Shaping a nanobody against a Rickettsiales acylphosphatase

A tryptophan, with its broad aromatic ring, is the landmark of this binding site. It lies on a strand of the target, an acylphosphatase from unclassified Rickettsiales, near a methionine and the last few residues of the chain. The binder is a nanobody of 113 residues.

Target sequence: MIRKRRNLKCTIFGKVQGVGFRAWVRKNAIKKNIYGWVMNNENGTVELEANGNDYELEGFLDDLKKGSFFSTVKKVEYKYIKFRKLDNFKIVTN

Starting nanobody: DVQLQASGGGSVQAGGSLRLSCVASQNILSFQGMGWYRQVPGSQRERVALITNEVTIYAGSVEGRFTISRDNAKNSIYLQMNNLKPEDSAVYYCRAAGNPKYWGQGTQVTVSS

In silico complex, binder last:
């Protein structure tokens, strides 16, 4: 069965900058065959766009809600957005 | 002392198009990225688009209507704005991302209904 790929936009609130969180996100995205990008926002949040199938994205969302050992994730705001092709998951500087 | 000069603003009716240009005084490949921000009086600047060597990023409110591009030979970035709406009216600023960050002077975009 071929699963359709979708795009997910997330904003992550909490203690998520300066603690290796973006690198942790990238590692988890690659493990789940997720394409896209992650970036620190100036307001202290982390923003990302992820492309994957429903199964991959659901697992990725669960990971984001738990966070890394050194982070504290208070909230994950997310929505599905229009599909677009994304490249290998990367960290973007704003 | 990096200079960013934005141009191409103006007045247009809703549904119309404009193309903004931003010329940098140095090689734009030396920046970590470049982008466009906009500001309505009384509000903070919001990121409209960002372009890096690896990715383009758009605000949700402009996705599908605006396209950022760059021309490395001309040290320039552009913002093609199609299907303009009155809520797109703002001063648009060019920005070089990284550390340090640089801002251009704004160019006014006015969209009338």
């Amino acid at each position: 069965m071929i699963r359709k790929r979708r795009n997910l936009k997330c904003t992550i609130f909490g203690k998520v900058q300066g603690v290796g969180f973006r690198a942790w996100v990238r590692k988890n995205a690659i493990k789940k065959n997720i394409y896209g990008w992650v970036m620190n926002n100036e307001n202290g949040t982390v923003e990302l766009e992820a492309n994957g199938n429903d199964y991959e994205l659901e697992g990725f969302l669960d990971d984001l809600k738990k966070g890394s050992f050194f982070s504290t994730v208070k909230k994950v705001e997310y929505k599905y957005i229009k599909f677009r092709k994304l490249d290998n998951f990367k960290i973007v500087t704003n | 002392d990096v200079q960013l000069q934005a141009s191409g603003g103006g007045s247009v009716q809703a549904g119309g198009s404009l193309r903004l240009s931003c010329v940098a005084s140095q090689n734009i490949l030396s920046f970590q990225g470049m982008g466009w921000y906009r500001q309505v009086p009384g509000s903070q600047r919001e990121r409209v688009a960002l372009i890096t060597n690896e990715v383009t990023i758009y605000a949700g409110s402009v996705e599908g209507r605006f396209t950022i591009s760059r021309d490395n030979a001309k040290n320039s970035i552009y913002l093609q704005m199609n299907n303009l709406k009155p809520e797109d009216s703002a001063v648009y600023y060019c920005r070089a991302a990284g550390n340090p960050k640089y801002w251009g002077q704004g160019t006014q975009v006015t969209v009338s209904s």

Numbering is sequential along each chain and follows no antibody scheme. All structures and outcomes here are computed by a predictive model, not measured.

At the start, binder I57 in CDR2 rests on target W37 and M39. Its neighbours E54 and V55 lie against target K90 and V92, and T56 makes a backbone hydrogen bond to target R84. Framework R47 touches target M39 and forms a salt bridge with target E47. Q32 in CDR1 meets target T93, and R95 in CDR3 pairs with target E42. The target chain ends at N94. Each variant carries one replacement in the binder and is compared with the reference, the best design up to that point.

(1) In terms of predicted binding, F31→L in CDR1 is an improvement over the starting design. Neither phenylalanine nor leucine has a lasting contact with the target, but binder K101 gains a hydrogen bond to the backbone of target N94. The effect is probably indirect, with the smaller side chain perhaps letting the loops settle differently. L31 is carried forward in the new reference.

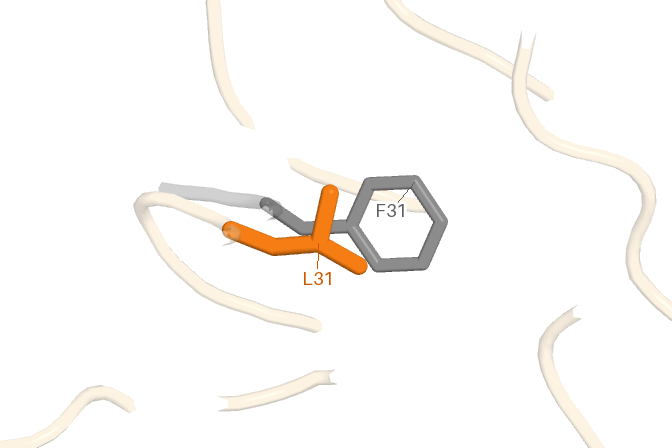
F31→L, with no target residue near enough to draw; close-ups show the old side chain in gray, the new one in orange and target residues in blue. The close-ups each come from a single predicted structure, whose polar contacts are dashed; the description keeps to bonds found in a majority of the models.

(2) Per the model, binding after R95→K in CDR3 moves sharply downward. In the reference, arginine forms a salt bridge with target E42 and a hydrogen bond to target N94. Lysine only grazes N94, and binder R47 and K101 lose their hydrogen bonds to that residue too. Keeping the positive charge is not enough, and the wider loss of bonds around N94 may be what costs so much. R95 stays.

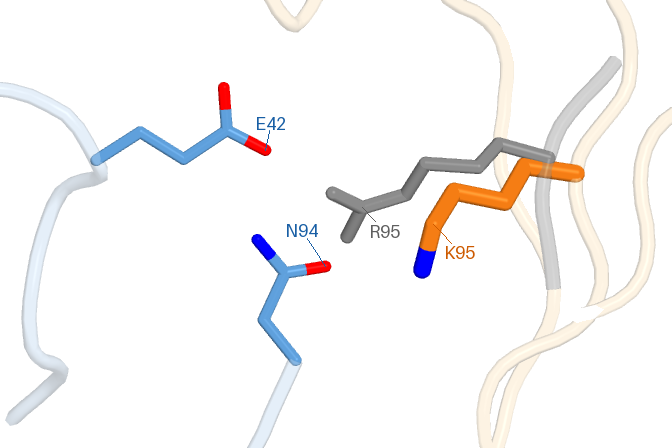
R95→K beside target E42 and N94.

(3) Predicted binding to the target, given A97→V in CDR3, drops steeply. Alanine brushes target T93 and N94, whereas valine presses against T93. With that closer contact, binder R47, R95 and K101 all lose their hydrogen bonds to N94. The branched side chain seems to crowd the target's tail away from its polar partners, so alanine is kept.

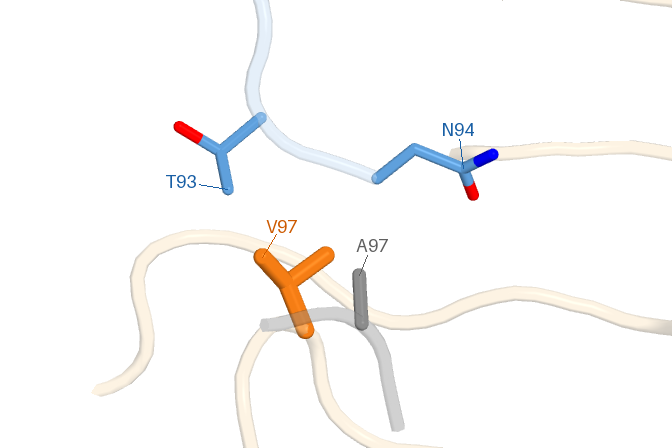
A97→V with target T93 and N94.

(4) Judged against the reference, the modelled hold of the L50→I variant is looser. This CDR2 leucine lightly touches target M39, V92 and T93. Isoleucine sits more closely on M39 and N94, but the hydrogen bonds from binder R47 and K101 to N94 disappear. Moving the branch nearer the backbone may shift the tail, and the added packing apparently does not make up for it. L50 remains.

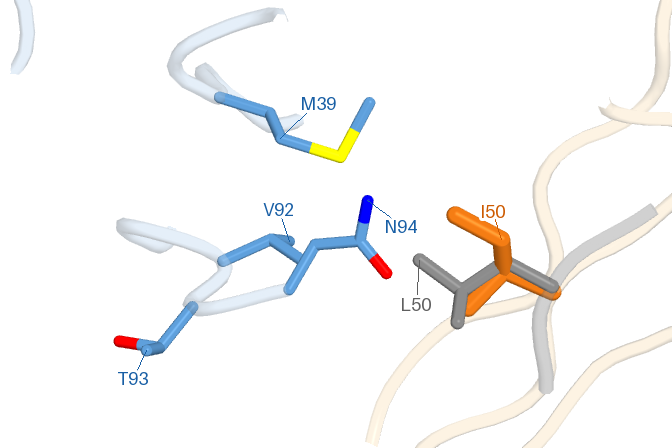
L50→I among target M39, V92, T93 and N94.

(5) For predicted binding, I57→F in CDR2 is a large step backward. Isoleucine lies on the nonpolar surface formed by target W37 and M39. With phenylalanine, the model cannot place the binder reliably, so there are no new contacts to interpret. An aromatic ring might seem a natural partner for tryptophan, but it is plausibly too bulky for this space. The reference is unchanged.

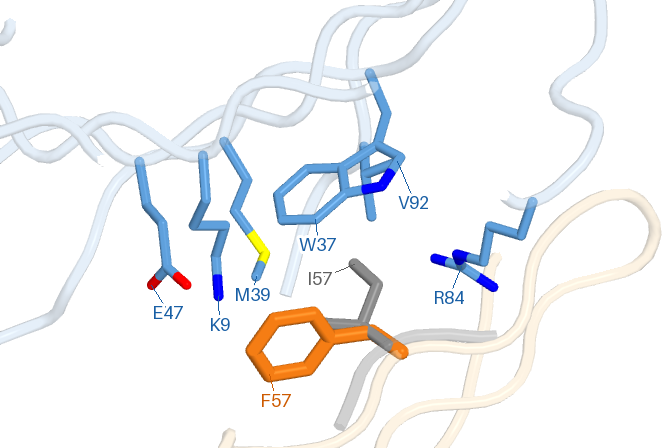
I57→F with target K9, W37, M39, E47, R84 and V92.

(6) After G98→Y in CDR3, computed binding moves far downward. Glycine makes only glancing contact with target T93 and N94, and the tyrosine variant has no dependable docked position. Glycine takes up very little room and permits backbone angles that other residues resist. Either property could matter this close to the target's tail, and G98 is retained.

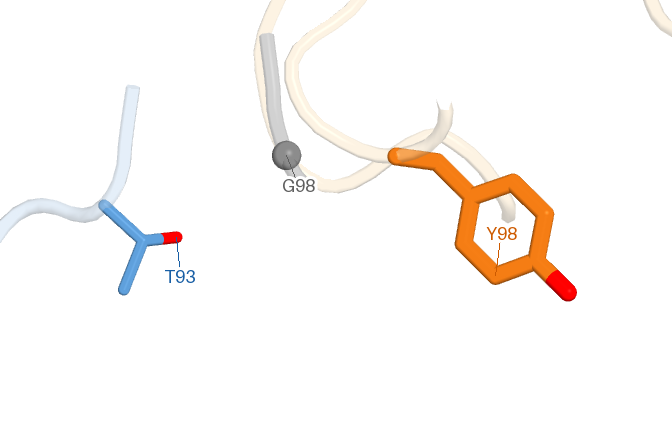
G98→Y next to target T93.

(7) Given E54→D in CDR2, predicted binding stays about level. Aspartate lies against target K90, just as glutamate does. Both offer a negative charge near the lysine, and the difference of one methylene appears to matter little. With no clear gain, the reference keeps E54.

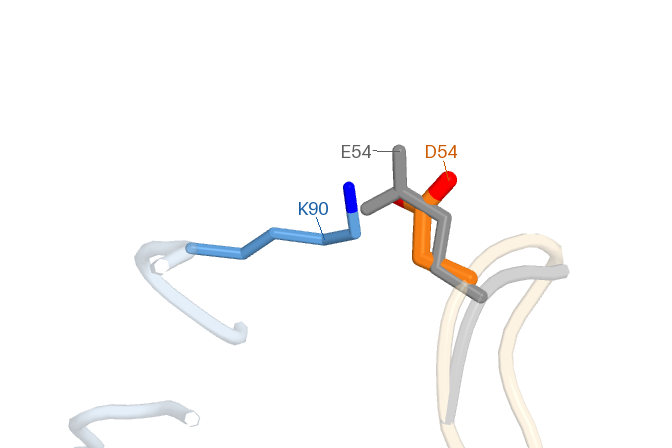
E54→D alongside target K90.

(8) The R95→H variant's expected hold on the target is neither clearly firmer nor looser than that of the reference. Histidine gives up the salt bridge to target E42 and only skims target N94, and binder R47 loses its bond to N94. Unlike the lysine variant, however, this one keeps the bond from binder K101 and brings binder Y37, in the framework, against E42. These differences may compensate, and the salt bridge itself looks dispensable. R95 is carried on.

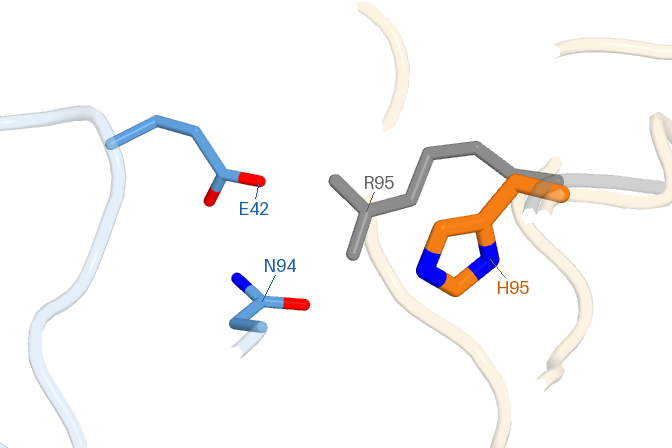
R95→H beside target E42 and N94.

(9) In predicted binding, G98→L falls far behind the reference. Leucine finds no stable contact to replace glycine's light touch on target T93 and N94. Binder L50 now leans on N94, while R47 and K101 lose their hydrogen bonds to it. The nonpolar side chain seems to disturb the interface without joining it, and it is not adopted.

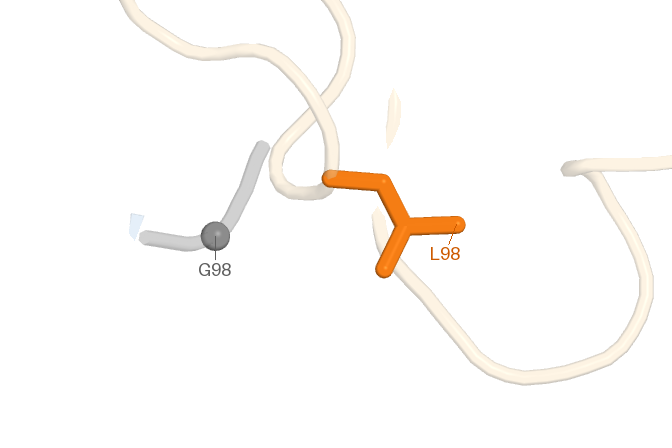
G98→L, with the old binder laid onto the new pose and no target residue close enough to draw.

(10) Per the model, G98→R sends binding well downward. Arginine could donate hydrogen bonds, yet it has no steady partner on the target. As with leucine, binder L50 meets target N94 and the bonds from R47 and K101 vanish. Such a similar result from unlike side chains suggests that the trouble lies in giving up glycine, which stays.

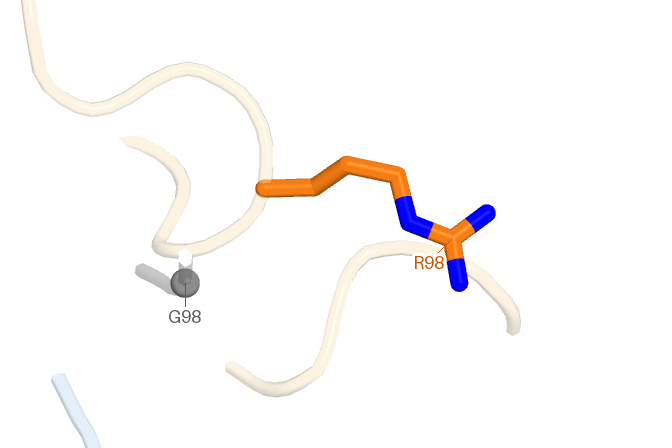
G98→R, shown with the old binder superposed on the new pose and no target residue in drawing range.

(11) Modelled binding, given I57→W, drops heavily. Isoleucine's fit against target W37 and M39 gives way to a complex that the model cannot settle with confidence. Tryptophan is larger still than phenylalanine, which supports the inference that this spot has little room for a ring. I57 is kept.

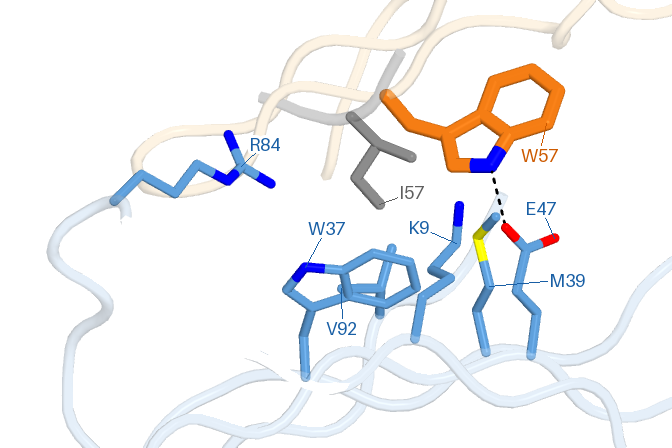
I57→W with target K9, W37, M39, E47, R84 and V92.

(12) Against the reference, the I57→V variant has a looser predicted hold. Valine still touches target W37 but no longer M39. Binder Y58 and E63 now engage target R84, by packing and a salt bridge respectively, although E63 also nears the like charge of target E49. Binder R47 and K101 lose their bonds to target N94. Valine appears slightly too short and the aromatics too large, so isoleucine remains.

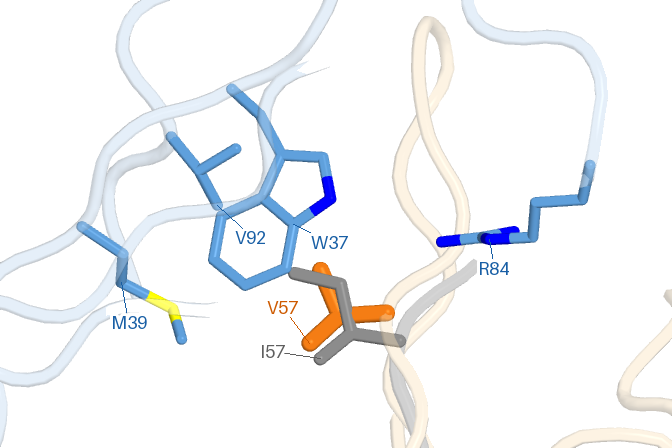
I57→V among target W37, M39, R84 and V92.

(13) In terms of computed binding, K101→T in CDR3 is a step backward. Lysine reaches the backbone of target N94, whereas the short threonine makes no lasting contact. Binder Y37 and R47 also lose hydrogen bonds to N94, and R95 loses its salt bridge to target E42, while L50 gains contact with N94. The long, amine-tipped side chain may help to organize these polar contacts, and it stays.

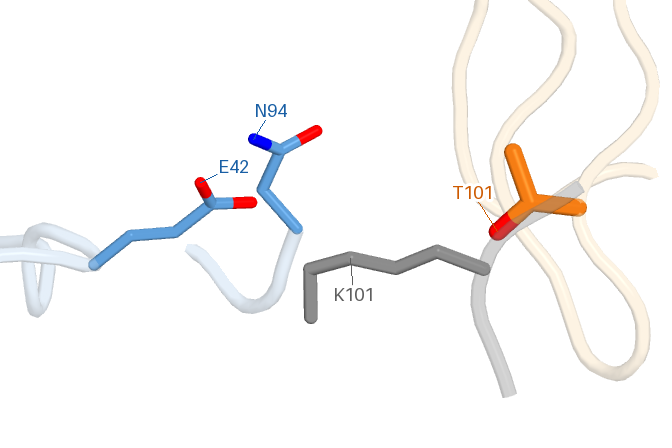
K101→T with target E42 and N94.

(14) With G98→S, the model's estimate of binding moves strongly downward. Serine is small and polar, but it does not keep glycine's slight contact with target T93 and N94. Binder R47 and K101 again release N94, and a new salt bridge between binder E54 and target K90 does not rescue the variant. Even a modest side chain seems too much here, so the reference stands.

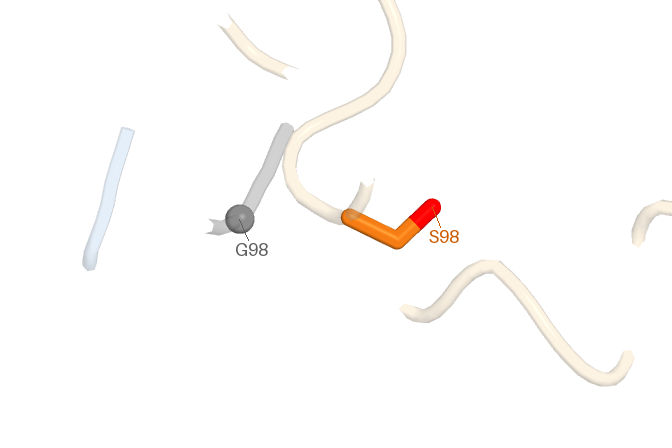
G98→S, with the old binder overlaid on the new pose and no target residue near enough to show.

(15) Given K101→L, expected binding drops a long way. Leucine cannot donate the hydrogen bond that lysine makes to the backbone of target N94, and it finds no other steady contact. Binder R95 loses its bond to N94 as well. Both replacements here point to a need for reach and a donor group, though the contacts do not explain why leucine fares worse than threonine. K101 is retained.

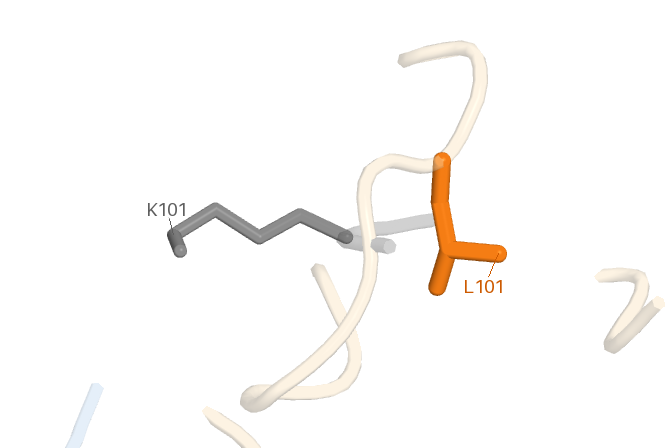
K101→L, with no target residue within drawing distance.

(16) Compared with the reference, the G98→A variant's predicted grip is much looser. Alanine adds only a methyl group, yet the light contact with target T93 and N94 goes, along with the bonds from binder R47 and K101 to N94. Every replacement tried here fares badly regardless of size or charge, which suggests that the loop needs a backbone shape or close fit peculiar to glycine. G98 stays.

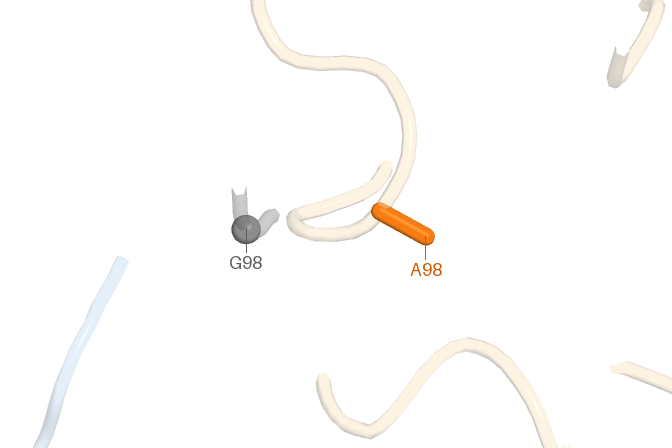
G98→A, with the old binder placed on the new pose and no target residue close enough to appear.

(17) In predicted binding, G33→T in CDR1 is an improvement over the reference. This glycine has no steady contact, whereas threonine hydrogen-bonds to the backbone of target T93 and rests against N94. Binder L50 also gains contact with N94, and E54 forms a salt bridge with target K90. The bonds from binder R47 and K101 to N94 are lost, so they are not indispensable. Threonine, with both a hydroxyl and a methyl, seems to secure the tail in another way, and it is carried forward.

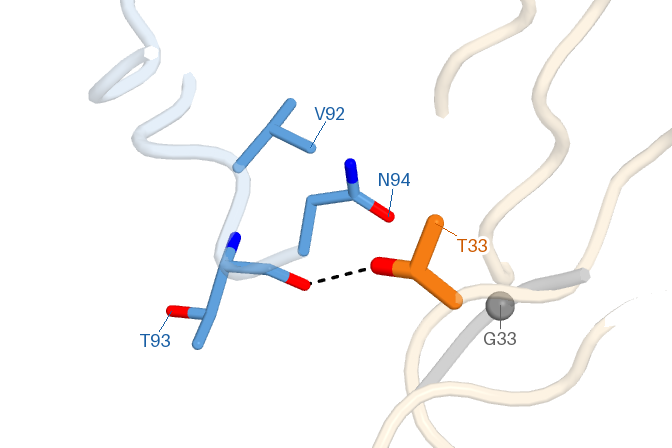
G33→T against target V92, T93 and N94.

The best design overall combines F31→L and G33→T. Its predicted binding is far better than that of the starting nanobody, and its interface is modelled with confidence.

Final nanobody: DVQLQASGGGSVQAGGSLRLSCVASQNILSLQTMGWYRQVPGSQRERVALITNEVTIYAGSVEGRFTISRDNAKNSIYLQMNNLKPEDSAVYYCRAAGNPKYWGQGTQVTVSS

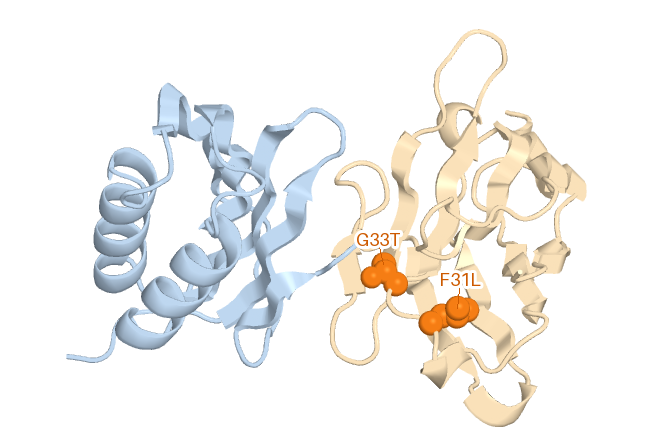
The whole final complex, with the target in pale blue, the binder in pale orange and the side chains that differ from the start as orange spheres.

The predictions favor a binder that covers the target's nonpolar strand surface with well-fitted aliphatic side chains. Binder I57 lies across target W37, M39 and V92, supported by V55 and L50. Charged and polar partners surround this patch: binder R47 pairs with target E47, T56 hydrogen-bonds to target R84, and an acid at binder position 54, either glutamate or aspartate, faces target K90.

They also favor a firm hold on the target's tail, T93 and N94. In the final design, binder T33 bonds to the backbone of T93, binder Y37 and R95 bond to N94, and T33, L50 and A97 lie against N94. In the binder's loops, the preferred residues are leucine over phenylalanine at 31, alanine at 97 and glycine at 98. Arginine or histidine serves at 95, and lysine is the best residue tried at 101, although both positions were explored before T33 was introduced.

The predictions count against aromatic rings or a shorter side chain at binder position 57, a branch next to the backbone at 50 or 97, lysine at 95, and every side chain tried at 98. Extra packing or an extra salt bridge appears to be of little use if it leaves the end of the target chain less well held.